# Side-chain swaps in a minibinder against a ferritin-like protein

The target was a ferritin-like domain-containing protein from Bacteroidota.

Target sequence: MKNLEELFEHQLQDLYSAESQLVKALPKMVENANDAKLKKAFEDHLEETKEHKTRLEEICKELKIDPKEETCKAMQGLVKEASDFMKEVKDKEVLDAGIIAEAQRVEHYEISGYGTAVRYAKELGHKDIAKKLQKTLDEEYNADKVLNDLAEKRLNRKAK

Starting minibinder: GLARADKEFDDLSPEDQRFAEAVMLENAAYHKEHHPEVYEAKVKAAKGKGGKPLAIAFLSMLVQ

Every structure and binding effect described here was predicted by computation, not measured.

## The binder's tail and the target's H10

Trial 1 combined two swaps, M24T and Q64W. Binder M24 had grazed target T116 and Y120, while Q64 had hydrogen-bonded to the backbone of target T71 and rested against K73. The variant was flagged as probably binding more loosely than the parent sequence, meaning the best design so far, and was dropped. It had no reliable pose, so neither the shorter threonine nor the bulky tryptophan could be singled out.

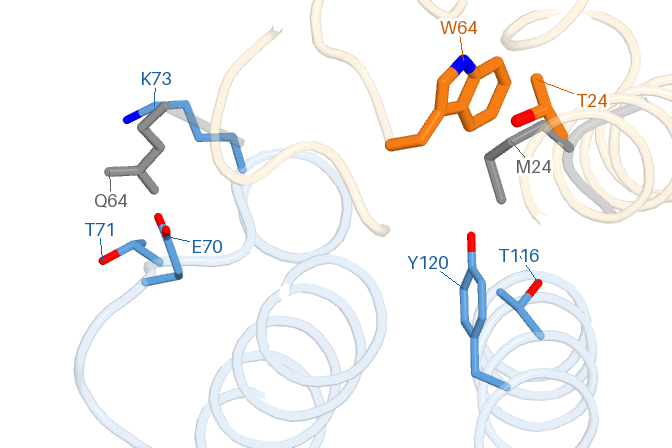
Q64W and M24T laid onto the earlier pose near target E70, T71, K73, T116 and Y120, with old side chains gray, new ones orange and target residues blue. In every panel, a dashed line is a polar contact in that particular model; some don't hold up in repeat predictions, and the text doesn't count them.

Trial 2 paired E37D with V63A. Binder E37 had formed a salt bridge with target R105, and V63 had leaned on target H10. The complex was predicted to hold less tightly than that of the parent sequence, and its geometry was uncertain. Both swaps shortened a side chain, so either may have left a partner out of reach.

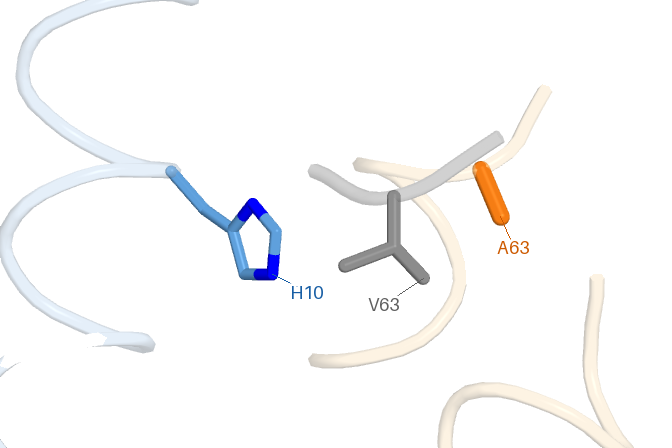
V63A laid onto the earlier pose, beside target H10.

Trial 3 made E8D and V63L. Both old residues had touched target H10, E8 also through a hydrogen bond. In the prediction, this variant bound about as tightly as the parent sequence, which was retained. D8 hydrogen-bonded to the backbone of target M1, and L63 met target M1 and L7. With other contacts both gained and lost, the binder seemed to have traded interactions of similar worth.

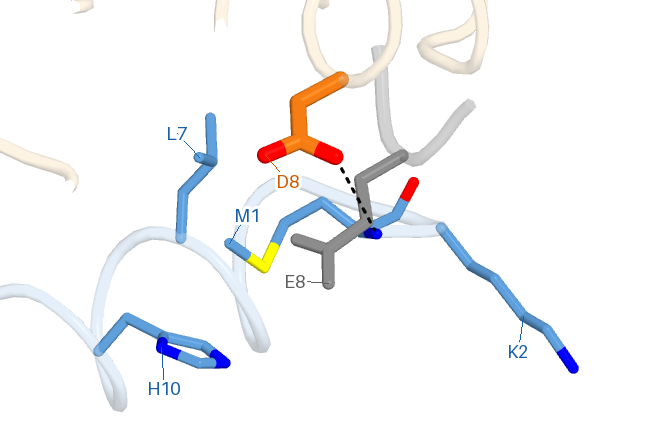
E8D with target M1, K2, L7 and H10.

## The aromatic residues of helix 2

Trial 4 tested H31Y, where the histidine had only brushed target Y109 and S112. Predicted affinity rose, and the swap entered the parent sequence. Y31 settled against target S112, suggesting that the larger ring closed a gap. Contacts shifted elsewhere too: binder M24 now lay against target T116, while binder Y30 left target S112.

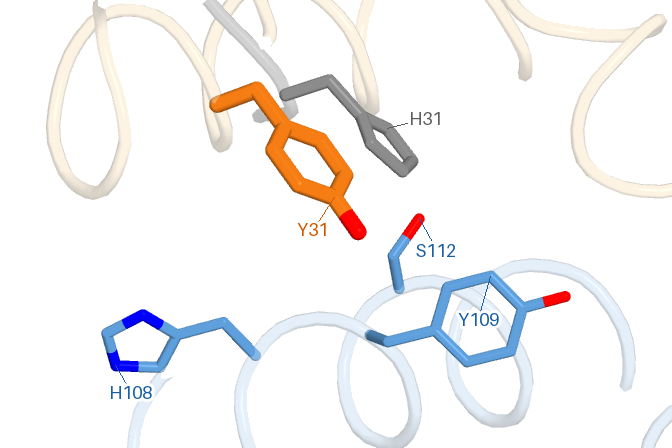
H31Y with target H108, Y109 and S112.

Trial 5 combined F19W and Y31W. Binder F19 had nestled among target L4, R119, Y120 and E123, and Y31 against target S112. Introduced into the parent sequence, the pair produced a large loss in predicted binding. No dependable pose emerged. Tryptophan's double ring may have been too big for either site, or for both.

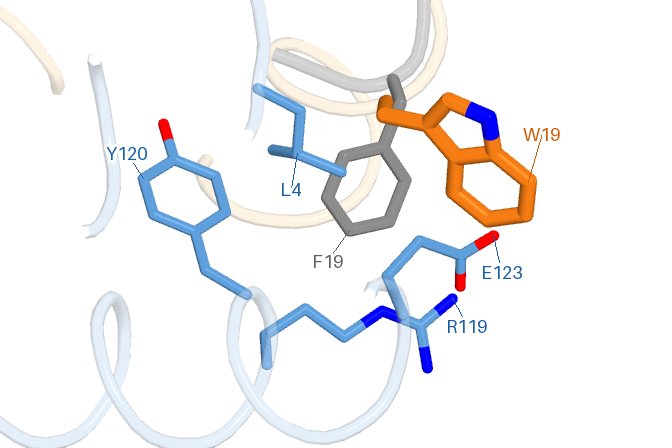
F19W with target L4, R119, Y120 and E123.

## The surface around target N3, L7 and Y120

Trial 6 made L12S in the loop after the binder's first helix, where leucine had rested on target N3. The variant was flagged as probably far looser than the parent sequence and could not be placed with confidence. A small polar serine plausibly removed nonpolar bulk that had seated this loop against the target or the binder's own helices.

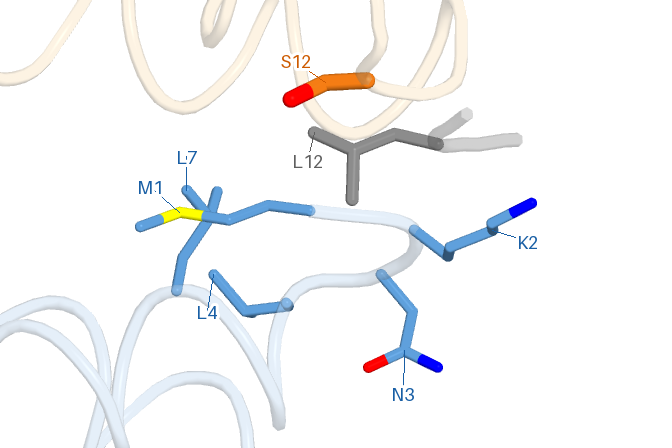
L12S with target M1, K2, N3, L4 and L7.

Trial 7 joined R4K to M24R. Binder R4 had made a salt bridge with target E70, and M24 had contacted target T116. The modelled complex held far less tightly than that of the parent sequence, with no settled geometry. Lysine preserved the charge at position 4, so a new charge at the packed position 24 was the likelier cause, although neither swap was tested alone.

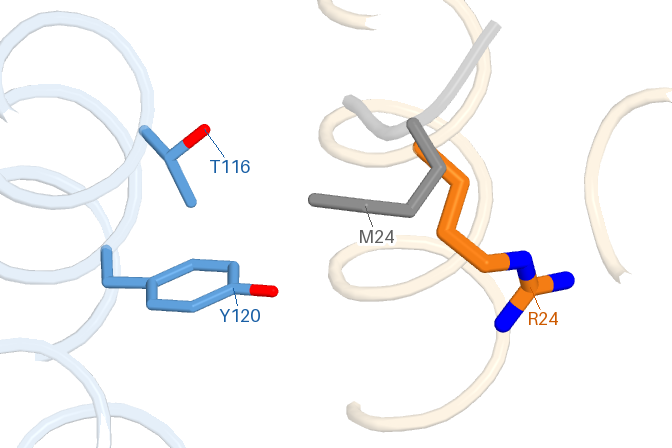
M24R laid onto the earlier pose, near target T116 and Y120.

Trial 8 tested L59Q in helix 4, where leucine had made only glancing contact with target L7 and Y120. Taken alone, the swap was expected to leave binding far weaker than in the parent sequence. The pose was uncertain, and such light contacts did not explain the loss. The leucine may have helped hold the binder's own fold together.

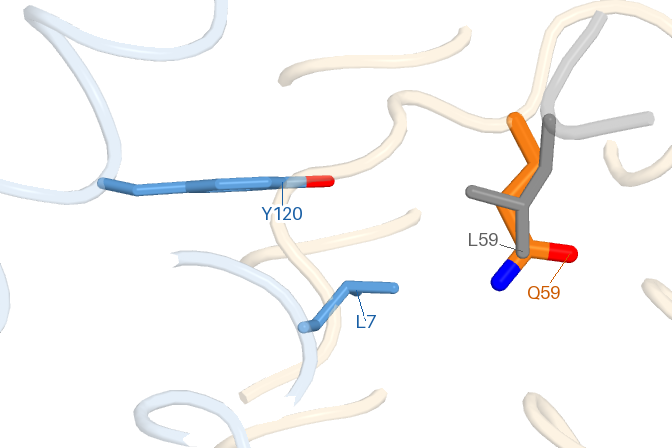
L59Q laid onto the earlier pose, near target L7 and Y120.

Trial 9 made A20F in helix 2, at an alanine just within reach of target L7. Computed affinity fell far below that of the parent sequence, and no trustworthy pose was found. Light contact need not mean spare room, and the phenyl ring probably crowded its neighbors.

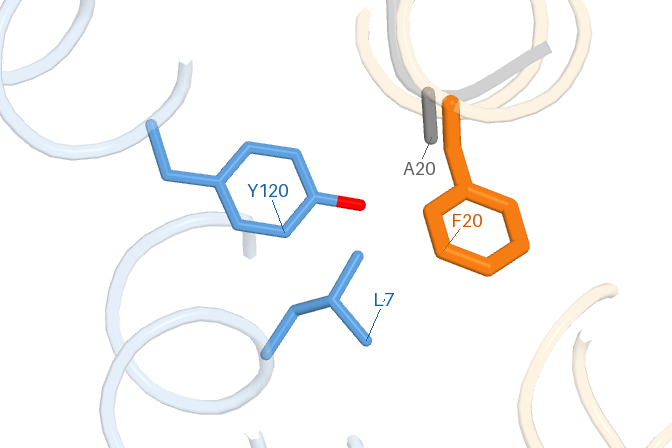
A20F with target L7 and Y120.

## The target helix from R105 to T116

Trial 10 tested H35D in the loop after helix 2. The histidine had lain against target R105 and H108 and hydrogen-bonded to the latter. Introduced into the parent sequence, the swap produced a large gain in predicted binding and was carried forward. D35 only skimmed those two residues, while binder Y31 gained contact with target H108. A negative charge may have suited the neighborhood of R105, though no salt bridge was modelled for D35, or the smaller side chain may have let Y31 settle closer.

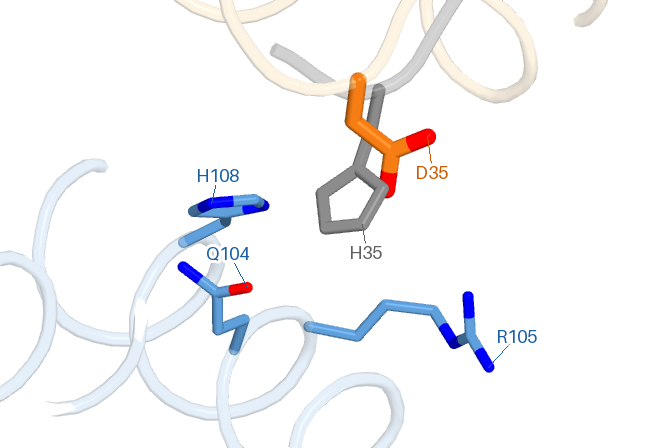
H35D with target Q104, R105 and H108.

Trial 11 made L62R in helix 4, where leucine by then sat against target Y109 and T116. The variant was flagged as probably much looser than the parent sequence, and its placement was unreliable. Arginine's long, charged side chain was presumably hard to fit against these uncharged residues.

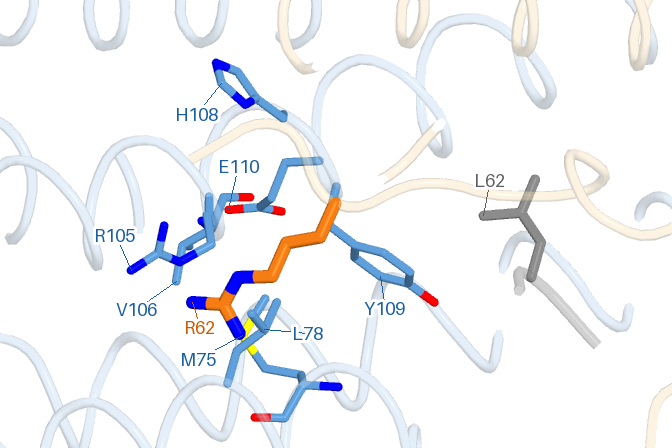
L62R laid onto the earlier pose, with target residues including M75, L78, R105, H108 and Y109.

Trial 12 combined F19I and L62F. Binder F19 had contacted target L4, R119, Y120 and E123, and L62 target Y109 and T116. The complex was computed to hold far less tightly than that of the parent sequence, and it lacked a credible pose. Branched isoleucine may have been a poor substitute for a flat ring, but this trial could not separate the swaps.

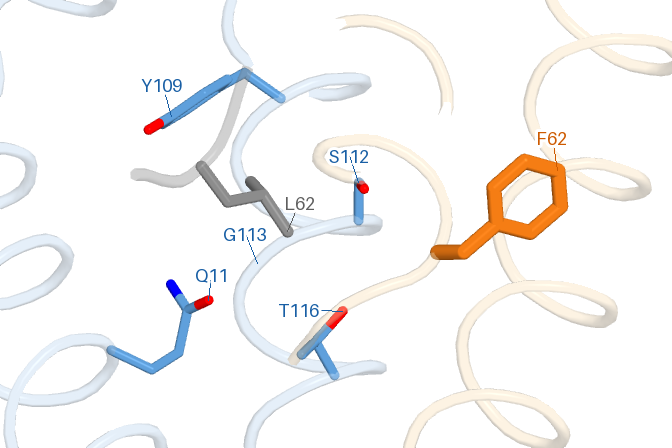
L62F laid onto the earlier pose, near target Q11, Y109, S112, G113 and T116.

Trial 13 paired D11S with L62F. Binder D11 had grazed target M1 and K2, while L62 had rested on target Y109 and T116. This variant was predicted to bind more tightly than the parent sequence, and both swaps were kept. S11 hydrogen-bonded to the backbone of target M1. F62 spread over target Q11, Y109, S112 and G113, and its backbone hydrogen-bonded to target H10, which binder V63 no longer touched. Because glycine has no side chain, G113 plausibly left room for a ring. Either swap could have supplied the gain, but the result pointed to F19I as the problem in trial 12.

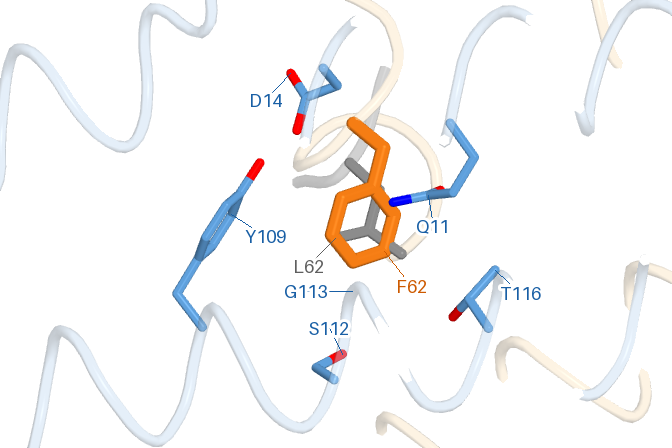
L62F with target Q11, D14, Y109, S112, G113 and T116.

## The length of helix 2

Trial 14 made V23D and Q64K. Binder V23 had sat among target T116, R119 and Y120. Q64 had touched target K73 and hydrogen-bonded to the backbone of K73 and A74. Predicted affinity fell steeply relative to the parent sequence, and the pose was unresolved. Burying aspartate would carry a cost in lost hydration, and lysine could have been repelled by K73, so both swaps were suspect.

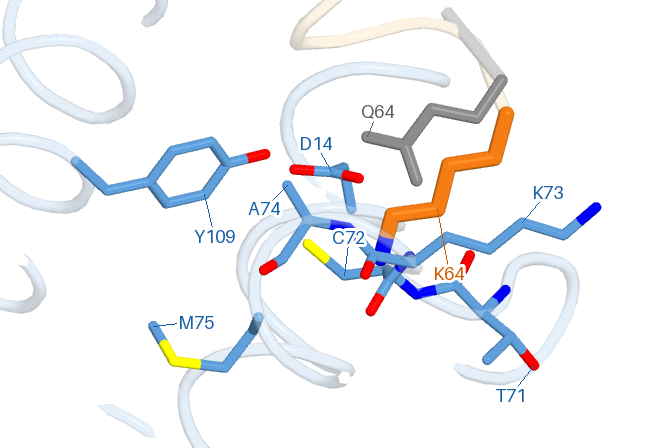
Q64K laid onto the earlier pose, near target D14, T71 through M75, and Y109.

Trial 15 combined F19H and H34L. Binder F19 had bridged target L4, R119, Y120 and E123, and H34 had leaned on target H108. Introduced into the parent sequence, the swaps produced a large loss in modelled binding. H19 kept only target E123, now with a hydrogen bond. L34 contacted target H108 and I111, while binder Y30 lost its hold on both. Lost aromatic packing at either end of the helix probably outweighed the new contacts.

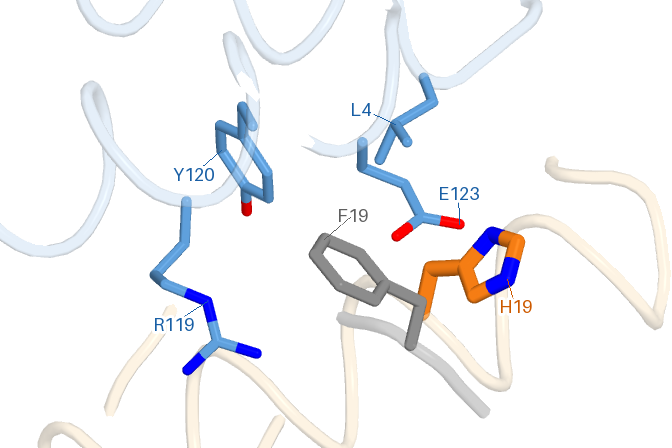
F19H with target L4, R119, Y120 and E123.

Trial 16 joined R4L to Y30V. Binder R4 by then only brushed target H10 and E70, whereas Y30 lay against target H108 and I111. The variant was flagged as probably far looser than the parent sequence. L4 of the binder found no lasting partner, and V30 scarcely reached target I111 and Y141. Valine was likely too short to replace the ring, although losing the arginine may also have mattered.

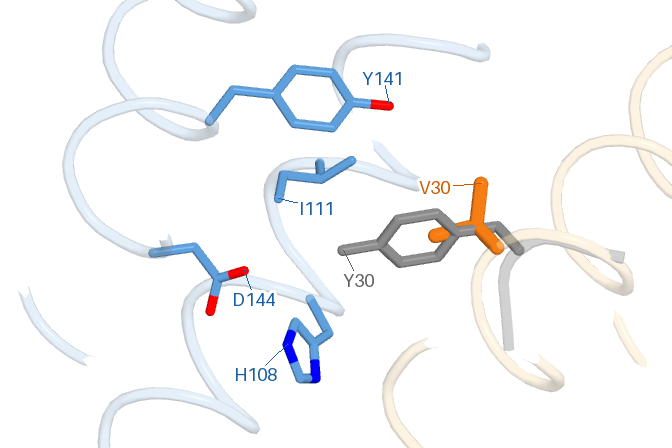
Y30V with target H108, I111, Y141 and D144.

## Helices 2 and 4 around target S112 and Y120

Trial 17 tested F62H, where phenylalanine had covered target Q11, Y109, S112 and G113. The complex was predicted to hold less tightly than that of the parent sequence. H62 gained a hydrogen bond to target S112 but lost the G113 contact and the backbone hydrogen bond to target H10. The site appeared to reward broad nonpolar coverage more than a polar bond from the side chain.

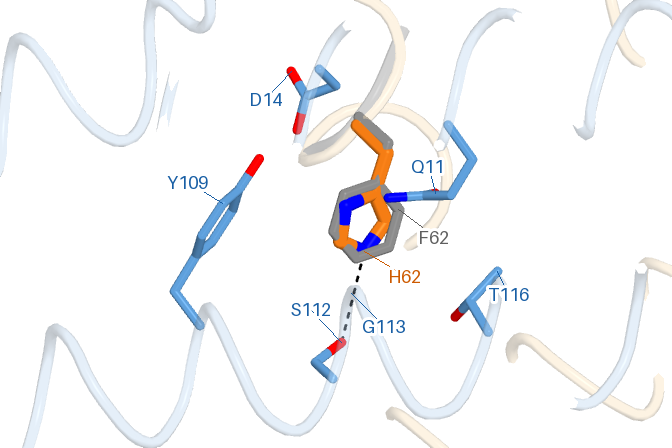
F62H with target Q11, D14, Y109, S112, G113 and T116.

Trial 18 made L59D, at the leucine that skimmed target L7 and Y120. Taken alone, the swap was expected to make binding far weaker than in the parent sequence. D59 had no stable target contact, and binder D16, M24 and Y31 lost interactions with target L4, T116 and H108, respectively. Together with L59Q, these scattered losses suggested that a hydrophobic residue here supported the whole binding face.

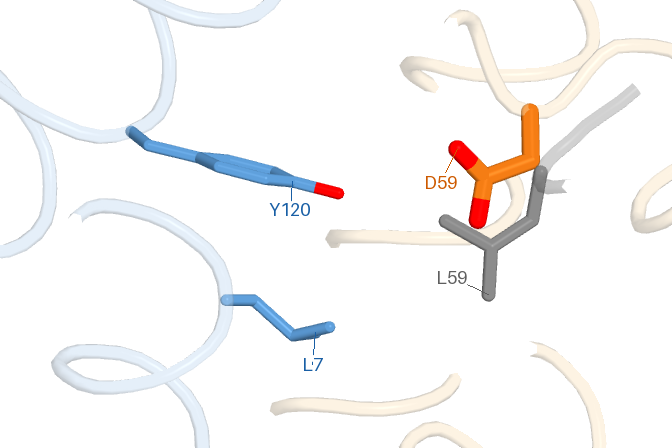
L59D with target L7 and Y120.

Trial 19 combined N27E and Y30F. Binder N27 had hydrogen-bonded to target S112 and T116, and Y30 had contacted target H108 and I111. Predicted affinity stayed about level, and the parent sequence was retained. E27 kept the bond to S112 but not T116, while F30 preserved the ring's contacts and added target Y141. The tyrosine hydroxyl seemed dispensable, though opposing effects of the swaps could have cancelled.

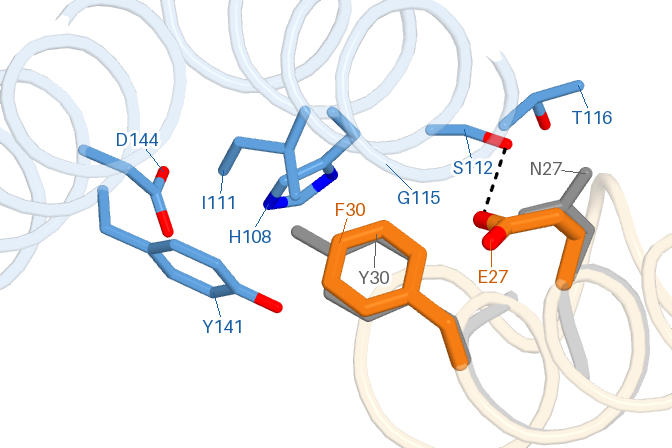
Y30F and N27E with target residues including H108, I111, S112, T116 and Y141.

## The whole interface

The best design was that of trial 13. It carried D11S, H31Y, H35D and L62F, had a confidently modelled interface, and was predicted to bind far better than the starting minibinder.

Final sequence: GLARADKEFDSLSPEDQRFAEAVMLENAAYYKEHDPEVYEAKVKAAKGKGGKPLAIAFLSMFVQ

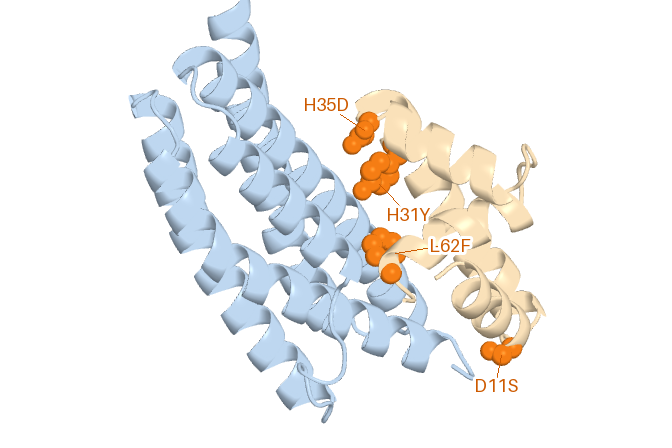
The final complex, with the target pale blue, the binder pale orange and the side chains that differ from the start as orange spheres.

The predictions favored a binder whose helix 2 laid aromatic and nonpolar side chains along the target. Binder F19, V23 and M24 covered the patch formed by target L4, T116, R119 and Y120, while rings at binder positions 30 and 31 met target H108, I111 and S112. Between these groups, binder E26 paired with target R119 and N27 hydrogen-bonded to target S112 and T116, although neither was varied alone. The clearest single gains came from tyrosine at 31 and from aspartate at 35, near target R105. In helix 4, the predictions favored leucine at 59 and phenylalanine at 62, the latter adopted together with serine at 11.

They disfavored polar or charged replacements at binder positions 12, 59 and 62, and a large ring at 20. Every variant that replaced F19 also fared far worse, as did those with a charge at 23 or 24 or a valine at 30, though each of these carried a second swap. Overall, the predictions favored keeping the nonpolar face intact, including residues that hardly reached the target, over trading its packing for a new hydrogen bond.